# Exploring minibinder mutations against SsaA

The target is the bacterial secretory antigen SsaA.

Target sequence: MTTTAAPSSNGRSISNGYASGSNLYTSGQCTYYVFDRVGGKIGSTWGNASNWANAAASSGYTVNNTPKVGAIMQTTQGYYGHVAYVEGVNSNGSVRVSEMNYGHGAGVVTSRTISANQAGSYNFIH

Starting minibinder sequence: ENFFGKDEIKTFTIVKEDKNGKKAPIRFDFFKEDDGETMRYLVYGLKSEKERRDFLDYHEDWLEEVDELFEDFAENGGSFEDLIEKIKKI

Here is the predicted structure of the unmutated complex.
Amino acid sequence: MTTTAAPSSNGRSISNGYASGSNLYTSGQCTYYVFDRVGGKIGSTWGNASNWANAAASSGYTVNNTPKVGAIMQTTQGYYGHVAYVEGVNSNGSVRVSEMNYGHGAGVVTSRTISANQAGSYNFIH
Amino acid sequence: ENFFGKDEIKTFTIVKEDKNGKKAPIRFDFFKEDDGETMRYLVYGLKSEKERRDFLDYHEDWLEEVDELFEDFAENGGSFEDLIEKIKKI
């Protein structure tokens, strides 16, 4: 839902935005990693990863189910949700991401490939 | 059915070399989550996130081929040994 004075061409974008400030996310967590990976071109006070899609939309970013390189993949699965950075999108629709604190503990960056079938269930912040 | 069994993680490690002769192992884990098949990987032996990112960026084309092999096996099945042999031949 957009407001009556909804942002138009002045909406926020990761690719065209400016850094919002210091990284205020908790070190070692997925949110910290993704904020840093996108050069700080997103909000620094969006809270837990589970809130990032709502916070991004409220801040004028596009949120949809379409992956693109440079976007943030976001899910509310788990208590705090999770976010990852889209490193690539293959022609078959599978998505390659990088992320922190996914399976190897806080502060550890890993990559993974999400099947095309599963990618449609995630939010992507642009 | 493929090798992505419930509660089972298959692993594979291969050493790659970048344009400067820097060698680092990349470990792949293959497993099934509640919502589908996953290939997770990370680079060992590099000390900074920038170094790890640069290393993986250098191998981006190779990783894209690995992703395609993974997706094919996730969709169509096959043995873990076959997947690994194909990865090694890239």

All structures and outcomes described here are computed predictions, and none is a laboratory measurement.

## The binder's strands and first helix

How does D29N/M39N, in the binder's second and third strands, compare with the starting design?

Result: The variant is predicted to bind worse. Originally, Asp29 grazes target His104, and Met39 shares a backbone hydrogen bond with target Thr113. The variant cannot be placed reliably, and either asparagine could be responsible.

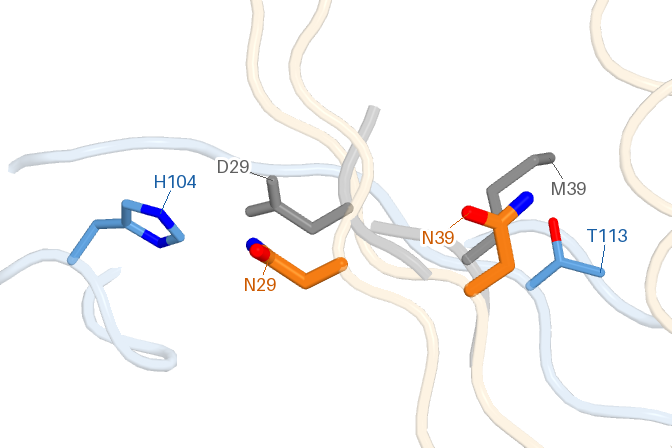
D29N/M39N near target His104 and Thr113, with old side chains in gray, new ones in orange and target residues in blue. Here and below, any dashes link polar atoms that lie close in one sampled model; the description keeps to bonds found in a majority of the models.

What about M39R/R53K, in the third strand and first helix?

Result: It scores far below the starting design. Binder Arg53 lies against target Arg37 despite their like charges, and lysine keeps that charge. Arginine at 39 might be repelled by target Arg96 and Arg112, but the variant's position is too uncertain to tell.

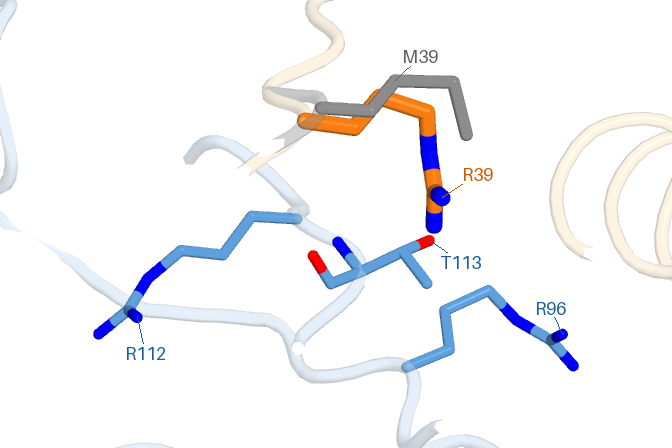
M39R laid onto the earlier pose, with target Arg96, Arg112 and Thr113.

What does M39K/D67T do across the same strand and helix?

Result: The modelled interaction gets much weaker, with no dependable pose. Binder Asp67 forms a salt bridge with target Arg96 and hydrogen bonds with Asn90 and Thr113. Threonine cannot supply that negative charge, though Lys39 may share the blame.

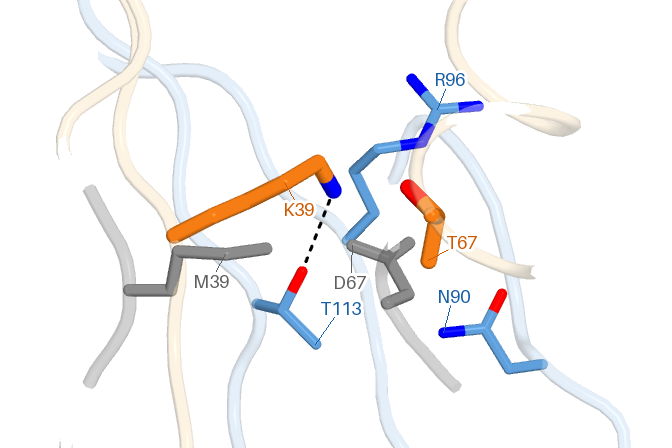
M39K/D67T with target Asn90, Arg96 and Thr113.

How does the first helix respond to E49D/F70P?

Result: This pair is expected to reduce affinity sharply. In the starting design, Glu49 rests against target Tyr33 and Phe70 against Thr113. The variant has no clear placement. Proline tends to disrupt helices, which makes it a plausible cause.

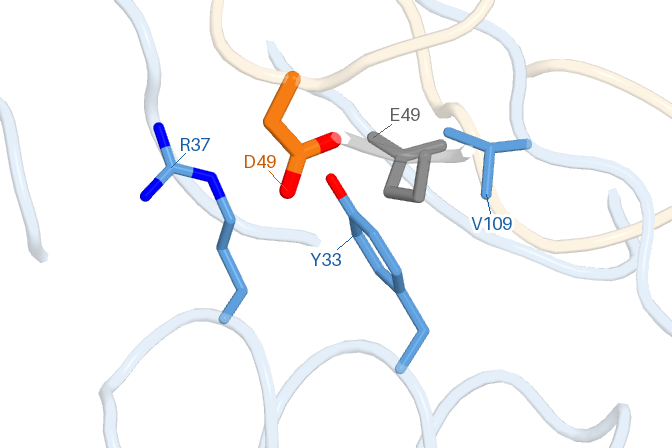
E49D laid onto the earlier pose, with target Tyr33, Arg37 and Val109.

And E1D/E49D, pairing that helix mutation with one at the N-terminus?

Result: The variant scores above the starting design and becomes the best design so far. Position 1 makes no lasting contact either way, while the shorter Asp49 only brushes target Tyr33, Arg37 and Val109. These contacts don't explain the gain, but tolerance of Asp49 here points toward proline as the earlier problem.

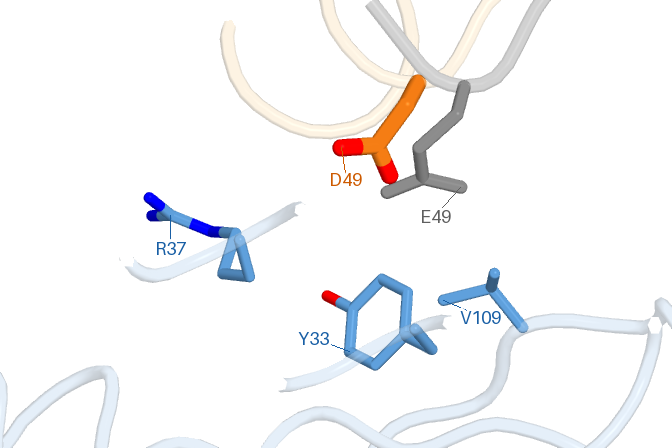
E49D with target Tyr33, Arg37 and Val109.

## The third strand beside target Thr110 and Ser111

What happens with L42M in the third strand?

Result: It is predicted to bind far worse than the best design so far. Binder Leu42 nestles against target His104 and Thr110, whereas the methionine variant finds no convincing pose. Both residues are hydrophobic, so leucine's compact, branched shape may be what matters.

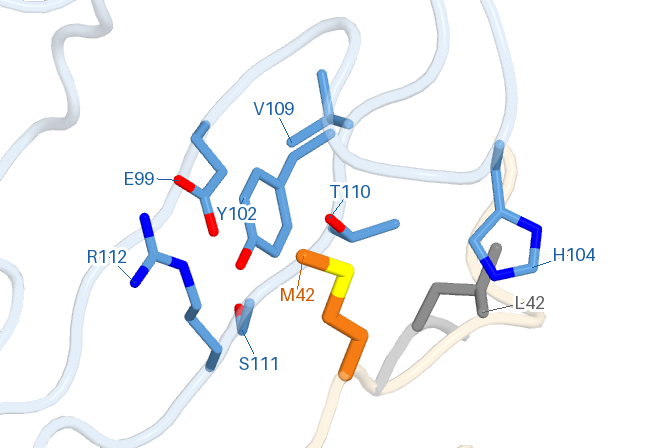
L42M laid onto the earlier pose, with surrounding target residues including His104 and Thr110.

How does the neighboring mutation Y41E fare?

Result: The modelled interaction becomes much weaker. Binder Tyr41 lies against target Arg96, Ser111 and Arg112, and its backbone hydrogen-bonds to that of Ser111. Glutamate might seem suited to those arginines, yet the variant cannot be positioned with confidence. The ring's broad surface probably offers something a charge cannot replace.

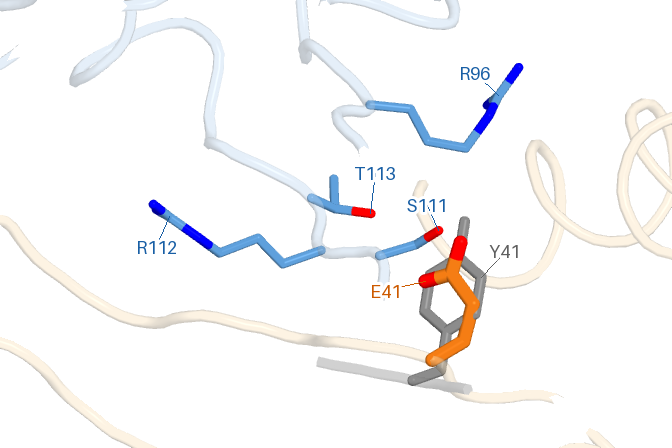
Y41E laid onto the earlier pose, with target Arg96, Ser111, Arg112 and Thr113.

## Along the first helix

What follows from reversing a charge with R53E?

Result: The variant is far inferior by the score. Binder Arg53 sits against target Arg37, so glutamate would remove an apparent repulsion, yet no reliable pose emerges. Target Glu87 is also nearby and might repel an acid, so one unfavorable-looking pair can be a poor guide.

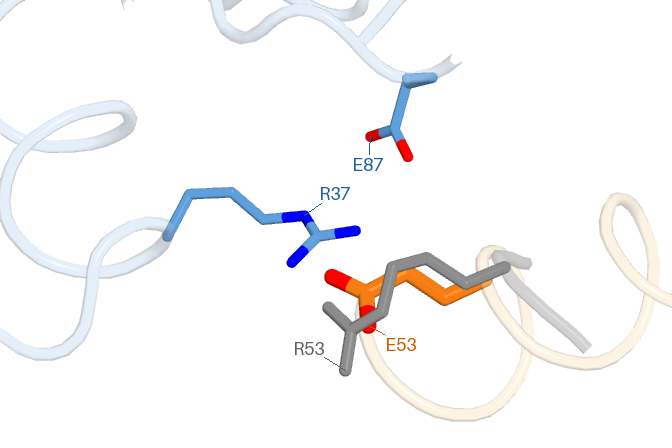
R53E with target Arg37 and Glu87.

Where does L56V/E64K leave the design?

Result: It is predicted to bind much worse, and its placement is uncertain. Binder Leu56 only skims target Ser111, while Glu64 touches Asn90 and hydrogen-bonds to Ser91. Lysine cannot accept those bonds, and valine is a poorer helix former than leucine, so either could contribute.

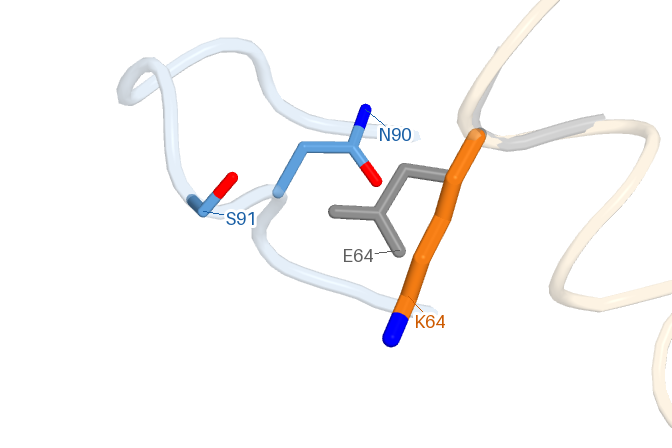
E64K laid onto the earlier pose, with target Asn90 and Ser91.

What does adding a hydroxyl through F70Y do?

Result: The mutation is expected to enhance affinity and is carried forward. Binder Phe70 has only marginal contact with target Thr113 at this stage, and Tyr70 makes no consistent contact at all. The contacts leave this gain unexplained.

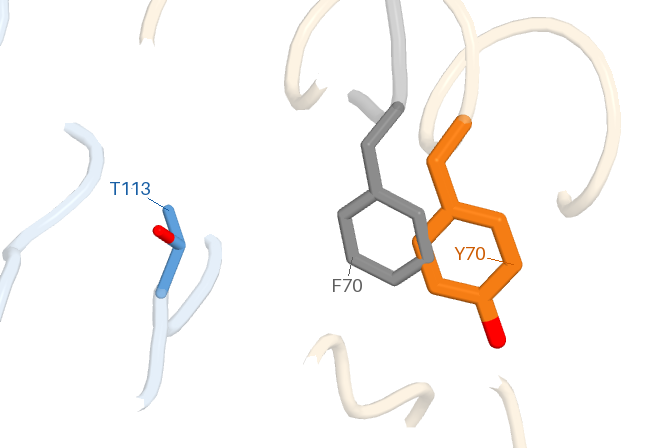
F70Y near target Thr113.

## The binder's hairpin and target Gln118

How does E37R, early in the third strand, change things?

Result: The modelled interaction gets stronger, making this the best design so far. Binder Glu37 grazes target Gln118, and arginine lightly touches both Ser115 and Gln118. Elsewhere, binder Glu33 gains contact with target Tyr102, and Asp49 with Val109. The benefit may come from a subtle resettling of the interface.

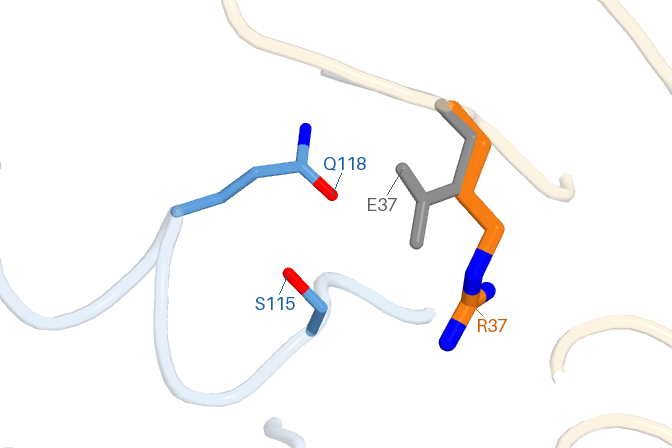
E37R with target Ser115 and Gln118.

What about T38I/L63F, in the third strand and first helix?

Result: The variant scores below the best design so far. Ile38 rests against target Arg112 as threonine does, while Phe63 loses leucine's faint contact with Arg96. Binder Glu60 gains contact with target Arg96, but Glu33, Tyr41 and Asp49 lose theirs with Tyr102, Arg96 and Val109, respectively. Those losses may outweigh the gain.

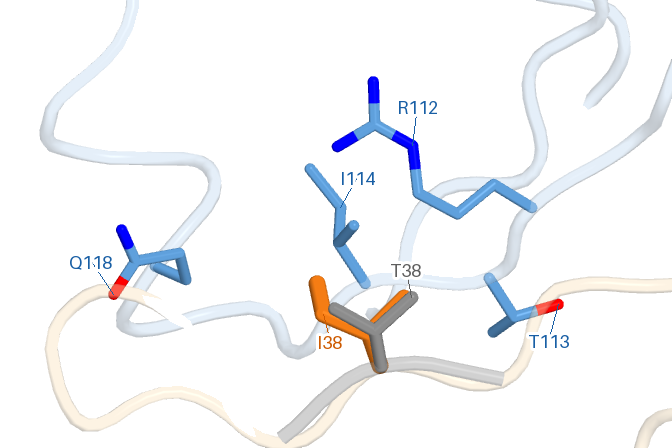
T38I with target Arg112, Thr113, Ile114 and Gln118.

Is lysine equivalent to arginine in the binder mutation R37K?

Result: Lysine is inferior by the score. It brushes target Thr113 and Gln118 instead of Ser115 and Gln118. Binder Glu33, Tyr41 and Arg53 also lose contact with target Tyr102, Arg96 and Glu87, respectively. Positive charge alone apparently does not account for arginine's advantage.

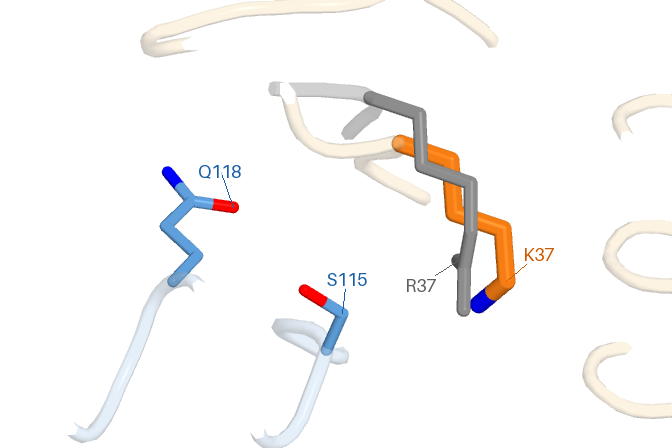
R37K with target Ser115 and Gln118.

What comes of D35L/L46V, in two binder loops?

Result: The variant is predicted to bind better, and both mutations are kept. Leu35 gives up aspartate's side-chain hydrogen bonds to target Gln118 and Tyr122, keeps the backbone bond to Gln118, and settles against Asn117 and Gln118. Binder Glu33 now touches Gln118, while Asp34 and Arg37 gain backbone hydrogen bonds to target Gln118 and Ser115. Some contacts with target Arg96, Tyr102 and Gly103 disappear.

Position 46 has no persistent contact before or after. A better-seated hairpin is therefore a plausible explanation, although neither mutation is tested alone.

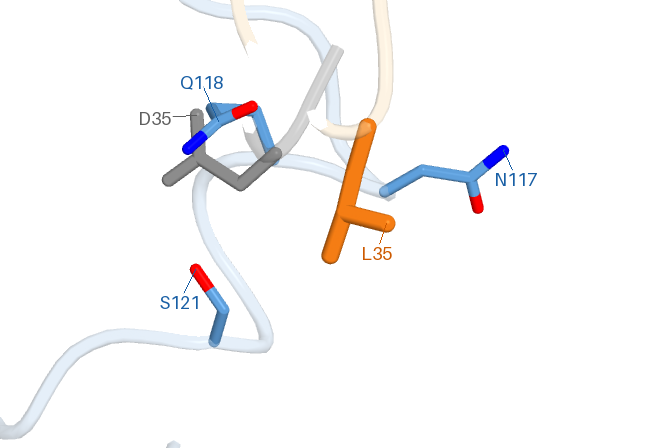
D35L with target Asn117, Gln118 and Ser121, the old binder laid onto the new pose.

How does the binder's third strand take R37P?

Result: The mutation is expected to reduce affinity. Binder Arg37 lies against target Ser115 and hydrogen-bonds to its backbone, whereas proline only skims Thr113 and Gln118. Binder Leu35 shifts from target Asn117 toward Ser121 and Tyr122, Asp34 loses its bond to Gln118, and Arg40 gains one to Tyr102. Proline's constrained backbone, which lacks an amide hydrogen, probably unsettles the strand pairing.

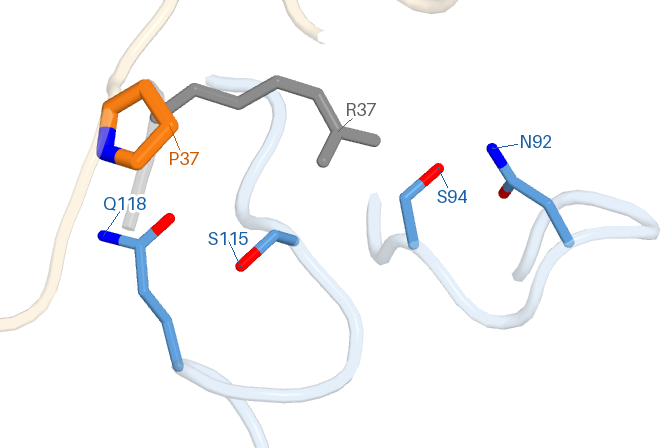
R37P with target Asn92, Ser94, Ser115 and Gln118.

## The second strand and target Tyr102 and His104

What is the effect of F31V in the second strand?

Result: It scores far below the best design so far. Binder Phe31 makes only slight contact with target Tyr102, and valine has no steady partner. Binder Glu33 and Thr38 gain hydrogen bonds to target Gln118, but the Glu33 salt bridge to Arg112 is lost, as are the Asp34 bond to Gln118 and the Leu35 contact with Asn117. The ring may help hold the hairpin in shape.

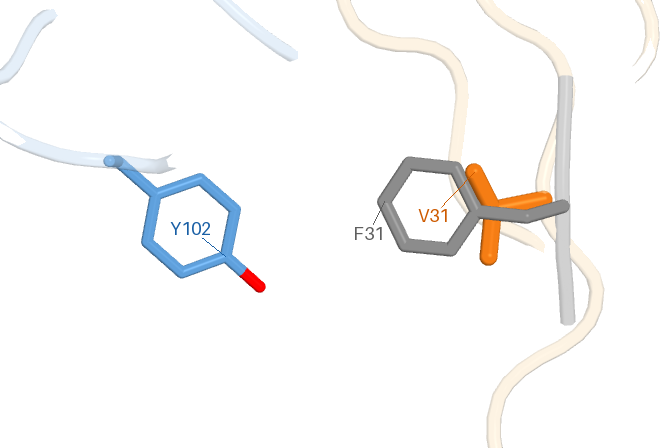
F31V near target Tyr102.

How does D29Y fare on the same strand?

Result: The modelled interaction gets far weaker. Binder Asp29 now hydrogen-bonds to target His104, and the tyrosine variant has no trustworthy pose. A small acid may suit this spot, since the variant containing Asn29 also scores lower, albeit with a second mutation.

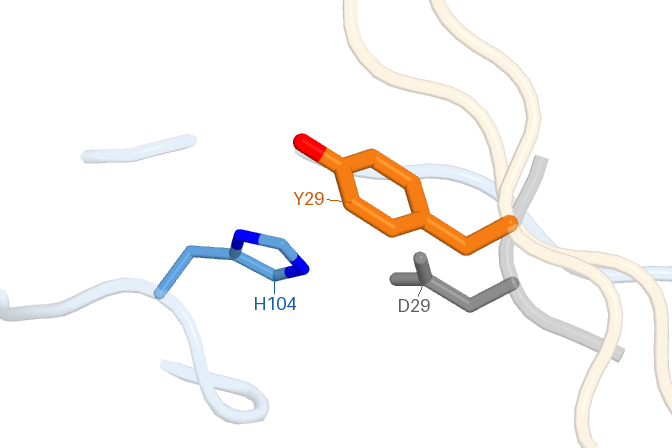
D29Y near target His104.

## What SsaA wants from a binder

The best design overall carries E1D/D35L/E37R/L46V/E49D/F70Y. It is predicted to bind far better than the starting design, and its interface is modelled with confidence.

Final sequence: DNFFGKDEIKTFTIVKEDKNGKKAPIRFDFFKEDLGRTMRYLVYGVKSDKERRDFLDYHEDWLEEVDELYEDFAENGGSFEDLIEKIKKI

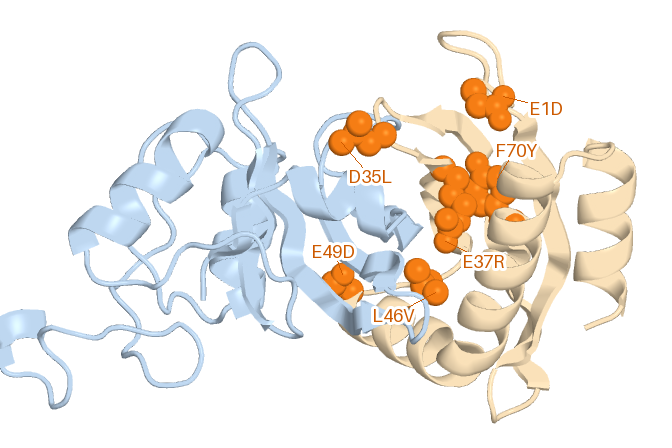
The final complex, with the target pale blue, the binder pale orange and side chains that differ from the start as orange spheres.

The predictions favor a binder strand paired with the target's, with backbone hydrogen bonds from binder Arg37, Met39 and Tyr41 to target Ser115, Thr113 and Ser111. Along it, they prefer arginine at 37, an aromatic ring at 41 and branched leucine at 42, against target Thr110. Methionine is the safest choice at 39, though its replacements are only tested alongside other mutations.

Around the hairpin, the favored arrangement has binder Asp29 at target His104, Glu33 at Tyr102 and Arg112, and hydrophobic Leu35 against Asn117 and Gln118, with bulky Phe31 as likely support. The helix supplies acids: Glu60 pairs with target Arg96, while Glu64, Asp67 and Glu71 hydrogen-bond to Ser91, Asn92 and Ser94. Binder Arg52 bonds to target Tyr33 and Ser111, and Tyr70 is preferred despite lacking steady contact.

The predictions argue against proline in the pairing strand and probably the helix, bulk at 29, a smaller residue at 31 and acids at 41 or 53. Even conservative swaps such as L42M and R37K score lower, suggesting that this surface is sensitive to side-chain shape as well as charge.